User: Acyl carrier protein has a distinctive serine, which carries its phosphopantetheine arm. The target here is such a protein from Eubacteriales, paired with an 89-residue minibinder.

Target: MVFEKLREILAEQLEIKKRTIKMDSLLIDDLGAGSLDIVDLVMSIEDEFEVEVPDEIIEQIATVGDAVRFIEENK

Starting binder: GLRELKRLKERIAALYRRWREAQKRHDLAGVEGFYAQIKESFLRARAVAEGLPGDPEAADTFFWAEVFYLLSVARLGRAIEADARRRNN

A model of the two together, with the target as the first chain:
């Protein structure tokens, strides 16, 4: 499941509890992701799901759900 | 100011796109040249942002400039690592 795998990645990376991560969670404002965390997330998505994240999409991924939908549409 | 910072961020994003395209084409000169311009633009963006402390729009603009710069660093590091493995085999 894309969401559950992404939830695991985010919880470990940001050192937060998995259960607090929801589809509508804002990566920056709700989960506290910094710029390096966004970079690490993009790289992890590409590695785990074997997709390429286009440059124009990077700024558009605001919520966890945005990332999930991107992955589902492109894996 | 803020206007210059926004211009630098857009420049970095555009250079990042061109850098990625050069990588896909195996254009080594392009890869080197665009990366150098990304780094130069980022250092300038950082200096401009340091002159705008407490401005949330400046902080947001710089955040994304930094994301694109750090992506270029991370991806370059992987390319170097992969190339080193091929040479050692």
């Amino acid at each position: 499941m894309v969401f559950e795998k992404l939830r695991e990645i985010l919880a470990e990376q940001l050192e937060i509890k998995k259960r607090t991560i929801k589809m509508d969670s804002l990566l920056i404002d709700d989960l506290g992701a910094g710029s390096l965390d966004i970079v690490d997330l993009v790289m992890s998505i590409e590695d785990e799901f074997e997709v390429e994240v286009p440059d124009e999409i990077i700024e558009q991924i605001a919520t966890v759900g945005d990332a999930v939908r991107f992955i589902e549409e492109n894996k | 100011g803020l206007r210059e910072l926004k211009r630098l961020k857009e420049r970095i994003a555009a250079l990042y796109r061109r850098w990625r395209e050069a990588q896909k084409r195996h254009d080594l000169a392009g890869v080197e040249g665009f990366y150098a311009q990304i780094k130069e633009s980022f250092l300038r963006a950082r200096a401009v942002a340091e002159g705008l402390p407490g401005d949330p729009e400046a902080a947001d603009t710089f955040f994304w400039a930094e994301v694109f710069y750090l992506l270029s660093v991370a991806r370059l590091g992987r390319a170097i690592e992969a190339d080193a493995r091929r040479r050692n085999n």

What are the answers based on?

Reply: All structures are computed, and every verdict on binding is a prediction from them, not a measurement. Each round edits the binder and is compared with the parent sequence, the best design so far.

User: Does binding get worse or better with Val48Thr and Arg75His?

Reply: Most likely neither. Position 48, in helix 2, has no steady target contact. In helix 3, His75 still rests against target Met43 but loses arginine's salt bridge to Glu46, which binder Arg20 takes up in place of its bridge to Glu52. Neither edit is kept.

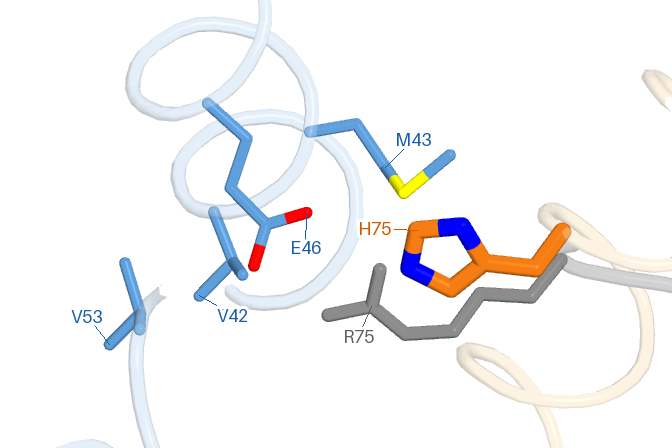
Arg75His near target Met43 and Glu46, with the old side chain gray, the new one orange and target residues blue. Dashes in these pictures mark polar contacts in a single prediction; some don't hold up in repeat predictions, and the text doesn't count them.

User: Does Tyr16Ile with Val67Glu retain, exceed or fall short of the parent's binding?

Reply: It is predicted to fall far short. Ile16, in helix 1, still touches target Asp55, though neighboring Arg17 loses its hold there. Glu67 takes valine's place against target Ser35 and Ile38, probably a costly spot to bury a charge.

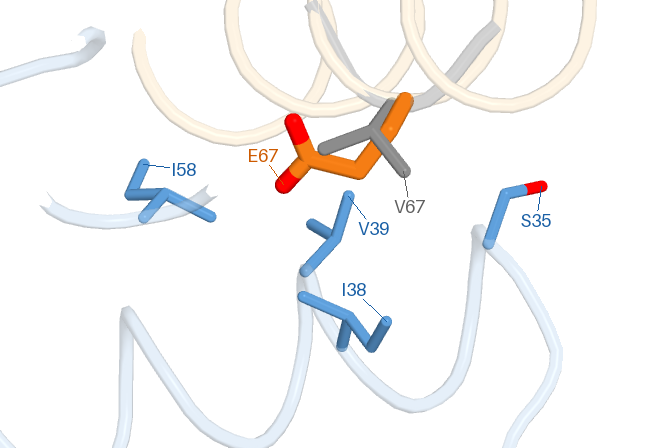
Val67Glu beside target Ser35 and Ile38.

User: Would you expect Arg17His and Phe63Ser to help engagement?

Reply: No, they should hinder it. His17 reduces a salt bridge with target Asp55 to a hydrogen bond. Phe63, in helix 3, covers target Ile28, Gly34, Ser35 and Ile38, whereas little serine offers only a backbone hydrogen bond to Ser35. Either loss could matter.

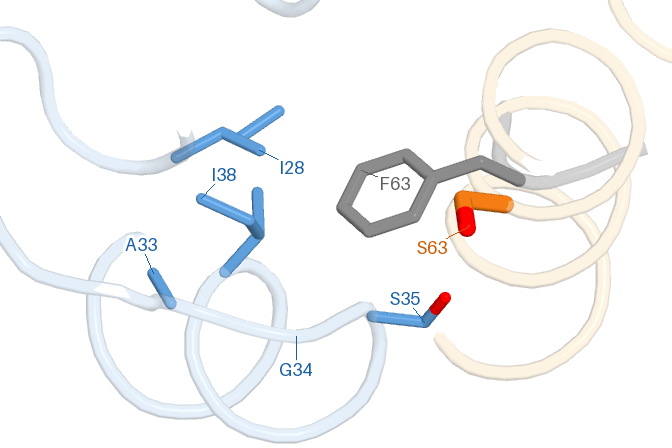
Phe63Ser near target Ile28, Ser35 and Ile38.

User: Is it correct that Tyr16Phe with Phe63Met outperforms the parent?

Reply: Incorrect; it is predicted to underperform badly. Phe16 sheds a hydroxyl but stays against target Asp55. Met63 reaches target Ile28 and Ser35 while missing Gly34 and Ile38, suggesting that a flexible chain substitutes poorly for a flat ring.

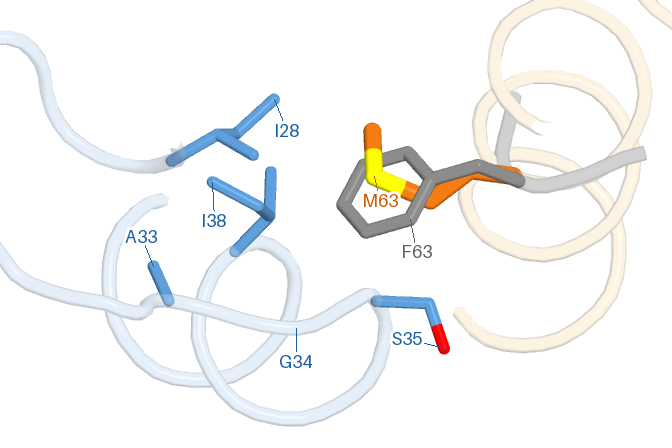
Phe63Met near target Ile28, Gly34, Ser35 and Ile38.

User: Is binding worse or better with Arg46Gln and Trp64Tyr?

Reply: Most likely neither. Binder position 46, in helix 2, makes no lasting contact. The smaller Tyr64 keeps target Glu59 but gives up Ile58, which binder Phe68 picks up, perhaps compensating. The parent stays.

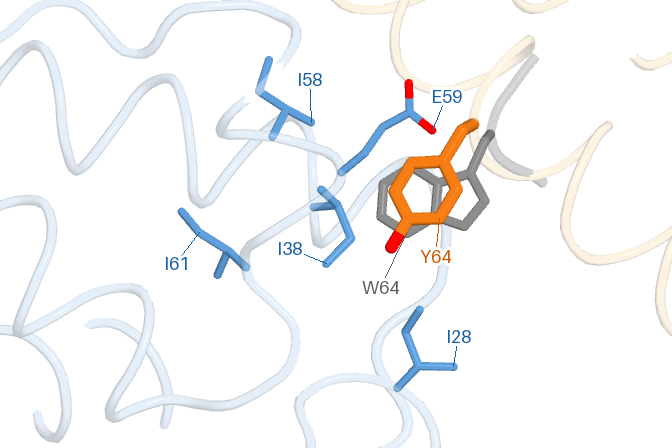
Trp64Tyr near target Ile58 and Glu59.

User: How does Arg20His with Leu70Ser measure up to the parent?

Reply: It falls short in the prediction. His20 trades a salt bridge with target Glu52 for packing and a hydrogen bond at Asp55. Leu70 lies against target Ser35 and Leu36, but serine only grazes Leu36 and Val39, probably leaving that greasy surface poorly covered.

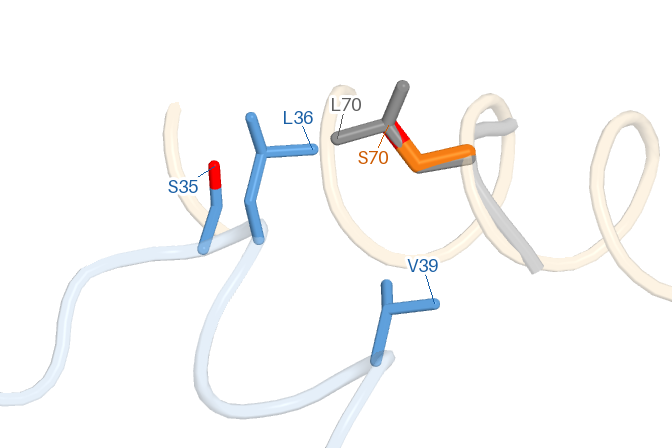
Leu70Ser near target Ser35, Leu36 and Val39.

User: Should Phe63His and Phe68Leu help the binder engage?

Reply: No, they should hinder it. The smaller, more polar His63 keeps target Ile28 and Ser35 but loses Gly34 and Ile38. Phe68 leans on target Asp55 and Glu59, while leucine scarcely reaches Asp55. Both edits shrink the contact surface, a plausible cause.

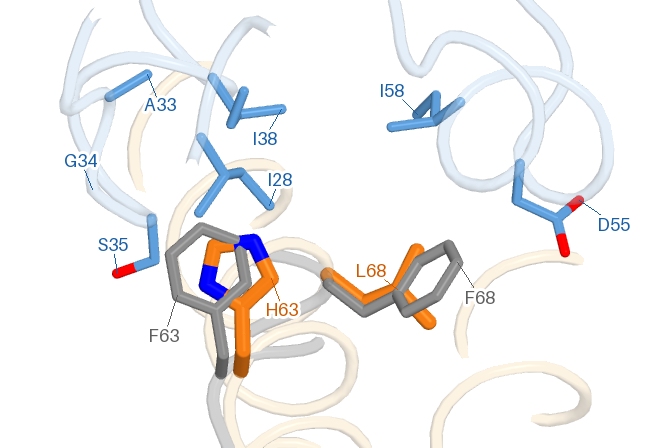
Phe63His and Phe68Leu near target Ile28, Ser35 and Asp55.

User: Is it fair to say Arg20Tyr with Phe63Tyr beats the parent?

Reply: No; it is expected to underperform. Tyr63 preserves phenylalanine's contacts and adds hydrogen bonds to the backbone of target Ala33 and Gly34. Tyr20 packs and hydrogen-bonds with target Glu52 but cannot form a salt bridge. The lost charge or the cost of burying a hydroxyl may outweigh the additions.

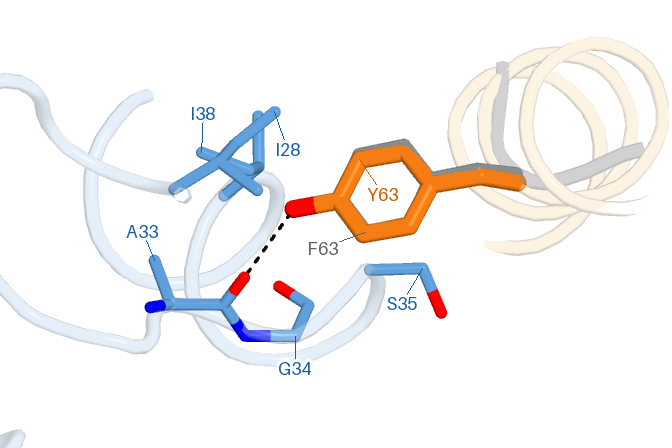
Phe63Tyr beside target Ala33 and Gly34.

User: Do Lys9Phe and Val67Phe make binding worse or better?

Reply: Worse, most likely. Phe9, in helix 1, forfeits the salt bridge to target Glu59. Phe67 leaves target Ser35 and spreads across Ile38, Val39 and Ile58. Its bulk may disturb the fit, since binder Glu66 loses its hydrogen bond to Ser35 and Arg17 its bridge to Asp55.

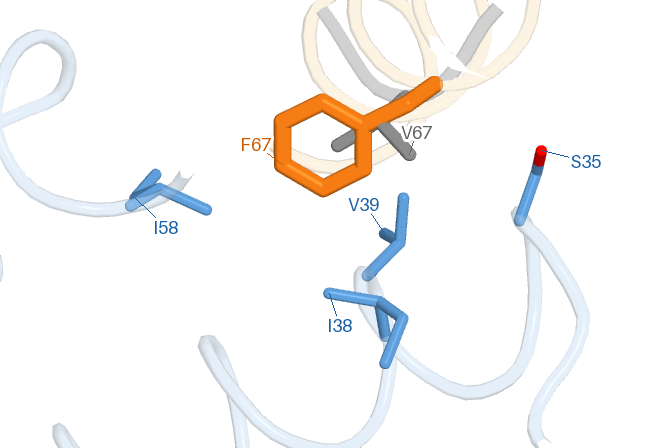
Val67Phe among target Ile38, Val39 and Ile58.

User: Does Phe68His with Leu71Val match, exceed or trail the parent?

Reply: It is predicted to trail. His68 stays against target Asp55 and hydrogen-bonds to Glu59 instead of packing there. Leu71 spans target Val39 and Val42, but the shorter valine reaches only Val39. Thinner hydrophobic packing may explain the decline.

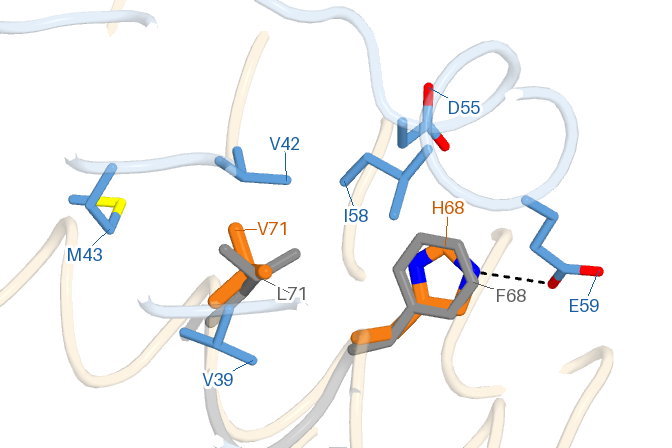
Leu71Val and Phe68His near target Val39, Val42, Asp55 and Glu59.

User: Would you expect Lys9Glu and Lys24Ala to help?

Reply: No, engagement should suffer. Both remove salt bridges from helix 1: Glu9 now faces target Glu59 with a like charge, and Ala24 no longer holds target Glu52. This acidic edge appears to prefer positive partners.

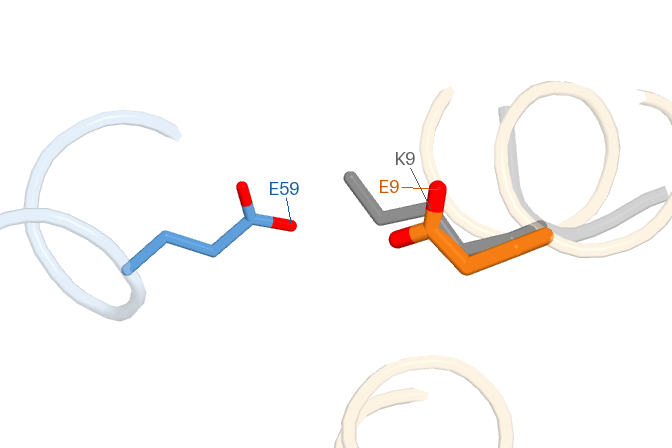
Lys9Glu near target Glu59.

User: Does Phe63Trp with Leu70Glu outperform the parent?

Reply: No; it is predicted to perform far worse. Trp63 touches the same target residues as phenylalanine. Glu70 loses target Ser35 and sets a charge against hydrophobic Leu36. That mismatch is a likely cause, though tryptophan's bulk could contribute.

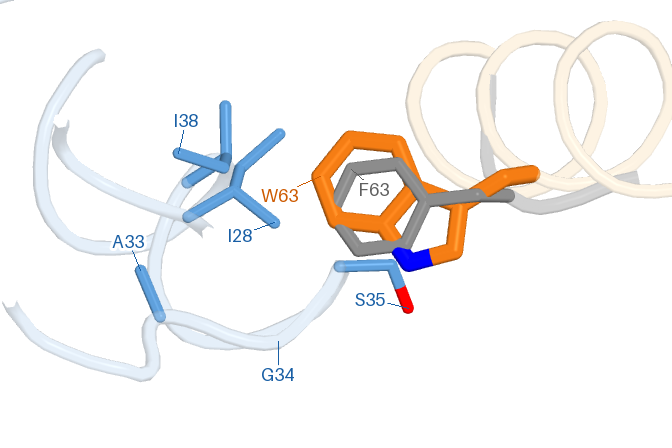
Phe63Trp against target Ile28, Gly34, Ser35 and Ile38.

User: Does binding get worse or better with Trp19Phe and Arg25Gln?

Reply: Better, most likely, and this becomes the parent sequence. Neither helix 1 position holds a steady target contact before or after. Elsewhere, binder Arg20 switches from target Glu52 to Glu46, and binder Leu71 gains Met43. Those shifts also appear in the first round without benefit, so contacts leave the gain unexplained.

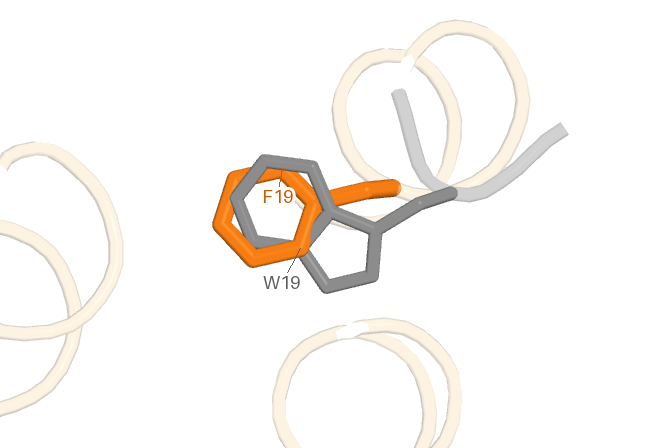
Trp19Phe, with no target residue close enough to be drawn.

User: Does Lys9Glu with Leu70Asp retain, exceed or fall short of this new parent's binding?

Reply: It should fall far short. Glu9 again replaces attraction to target Glu59 with repulsion. Asp70 drops target Ser35 and presses a carboxylate against Leu36, which probably cannot repay the cost of stripping away its water.

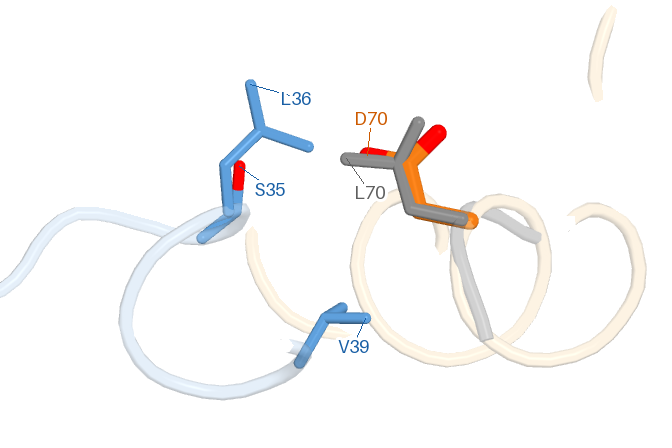
Leu70Asp near target Ser35 and Leu36.

User: Would Arg20Tyr and Phe63Gln help engagement?

Reply: No, they should hinder it severely. Tyr20 gives up the salt bridge to target Glu46 and only brushes that area. Polar Gln63 merely skims the target patch from Ile28 to Ile38 that phenylalanine covers. Neither seems to replace what it removes.

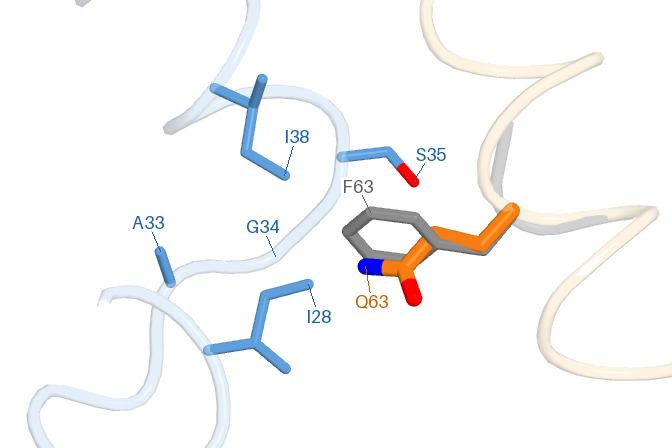
Phe63Gln near target Ile28, Gly34, Ser35 and Ile38.

User: Is it correct that Trp64Arg with Leu70Val outperforms the parent?

Reply: Incorrect; predicted performance is on par, so the parent stays. Arg64 loses tryptophan's packing with target Ile38 and Ile58, but keeps Glu59 and hydrogen-bonds to the backbone of Ile58 and Ile61. Val70 exchanges target Ser35 for Val39 while holding Leu36, apparently preserving the hydrophobic match.

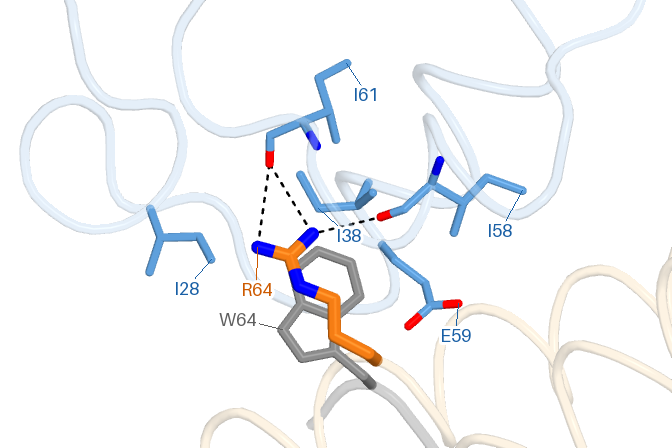
Trp64Arg near target Ile58, Glu59 and Ile61.

User: Is binding worse or better with Arg17Pro and Leu70Val?

Reply: Worse, most likely. Val70 again meets target Leu36 and Val39, as it does without apparent harm in the previous round. Suspicion therefore falls on Pro17, which loses arginine's packing and salt bridge with target Asp55 and may distort helix 1.

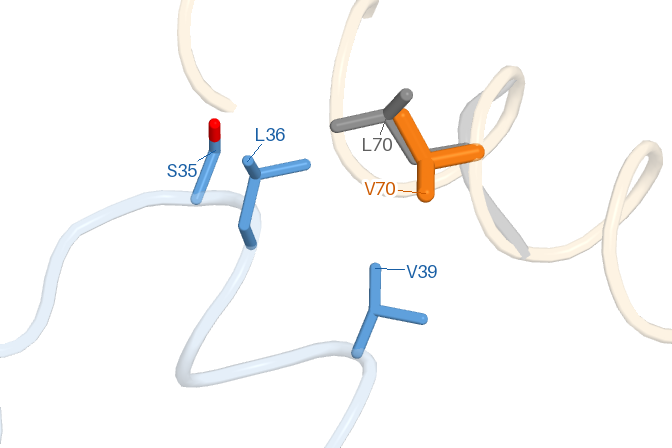
Leu70Val beside target Leu36 and Val39.

User: Does Glu32Lys with Arg75His retain, exceed or fall short of the parent's binding?

Reply: It is predicted to exceed it, and both edits carry forward. His75 keeps target Met43 and drops the bridge to Glu46, while binder Ala74 gains Met43. Position 32, in helix 2, has no steady contact either way, but reversing its charge may suit this acidic target. Arg75His brings no gain alongside Val48Thr, which hints at Lys32, though the parents differ.

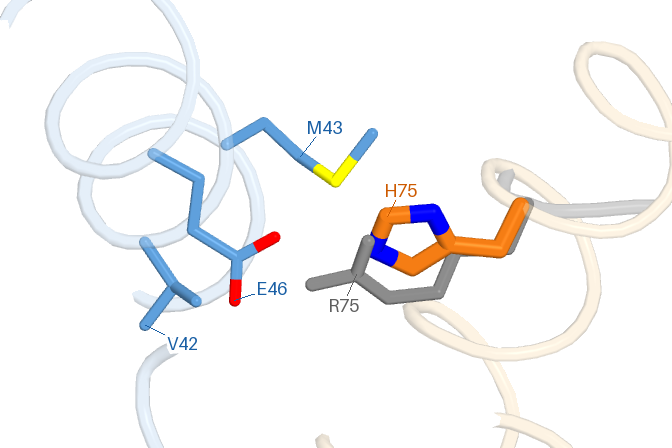
Arg75His near target Val42, Met43 and Glu46.

User: Would you expect Phe63Leu and Leu71Phe to help?

Reply: No, they should hinder engagement greatly. Phe71 keeps target Val39, Val42 and Met43 and adds Ile58, but Leu63 holds only Ile28, abandoning Gly34, Ser35 and Ile38. The lost ring is a plausible cause, as is crowding at position 71.

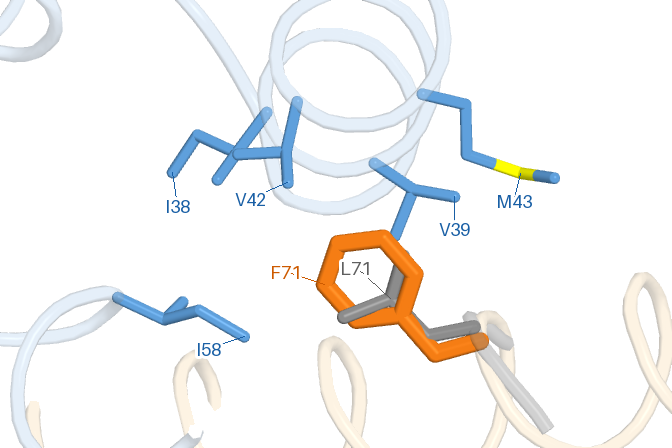
Leu71Phe among target Val39, Val42, Met43 and Ile58.

User: Which design comes out best overall?

Reply: The one carrying Trp19Phe, Arg25Gln, Glu32Lys and Arg75His. It is predicted to bind far better than the start, with a confidently modelled interface.

Final binder: GLRELKRLKERIAALYRRFREAQKQHDLAGVKGFYAQIKESFLRARAVAEGLPGDPEAADTFFWAEVFYLLSVAHLGRAIEADARRRNN

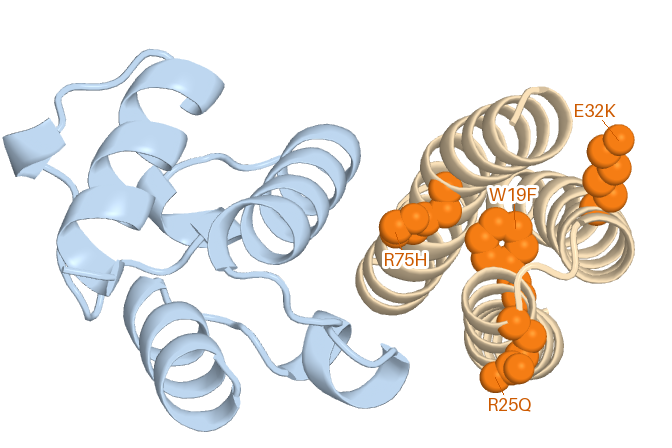
The final complex, with the target pale blue, the binder pale orange and side chains that differ from the start as orange spheres.

User: What does this target want from a binder?

Reply: The predictions favor a hydrophobic face on helix 3, bordered by positive charges, though paired edits make individual roles inferences. That face has Phe63 over target Ile28, Gly34, Ser35 and Ile38, compact Val67 against Ser35 and Ile38, and Phe68 by Asp55, Ile58 and Glu59. Leucine or valine at 70 covers target Leu36, Leu71 spans Val39, Val42 and Met43, and binder Glu66 hydrogen-bonds to Ser35.

Around it, binder Lys9, Arg17, Arg20, Lys24 and Arg78 pair with target Glu59, Asp55, Glu46, Glu52 and Asp47, respectively. Positions 64 and 75 look more tolerant, and edits outside the contact surface can improve predicted binding.

The predictions argue against replacing Phe63, placing acids at 9, 67 or 70, adding bulk at 67, resizing Leu71, or removing the positive charges that helix 1 presents to the target.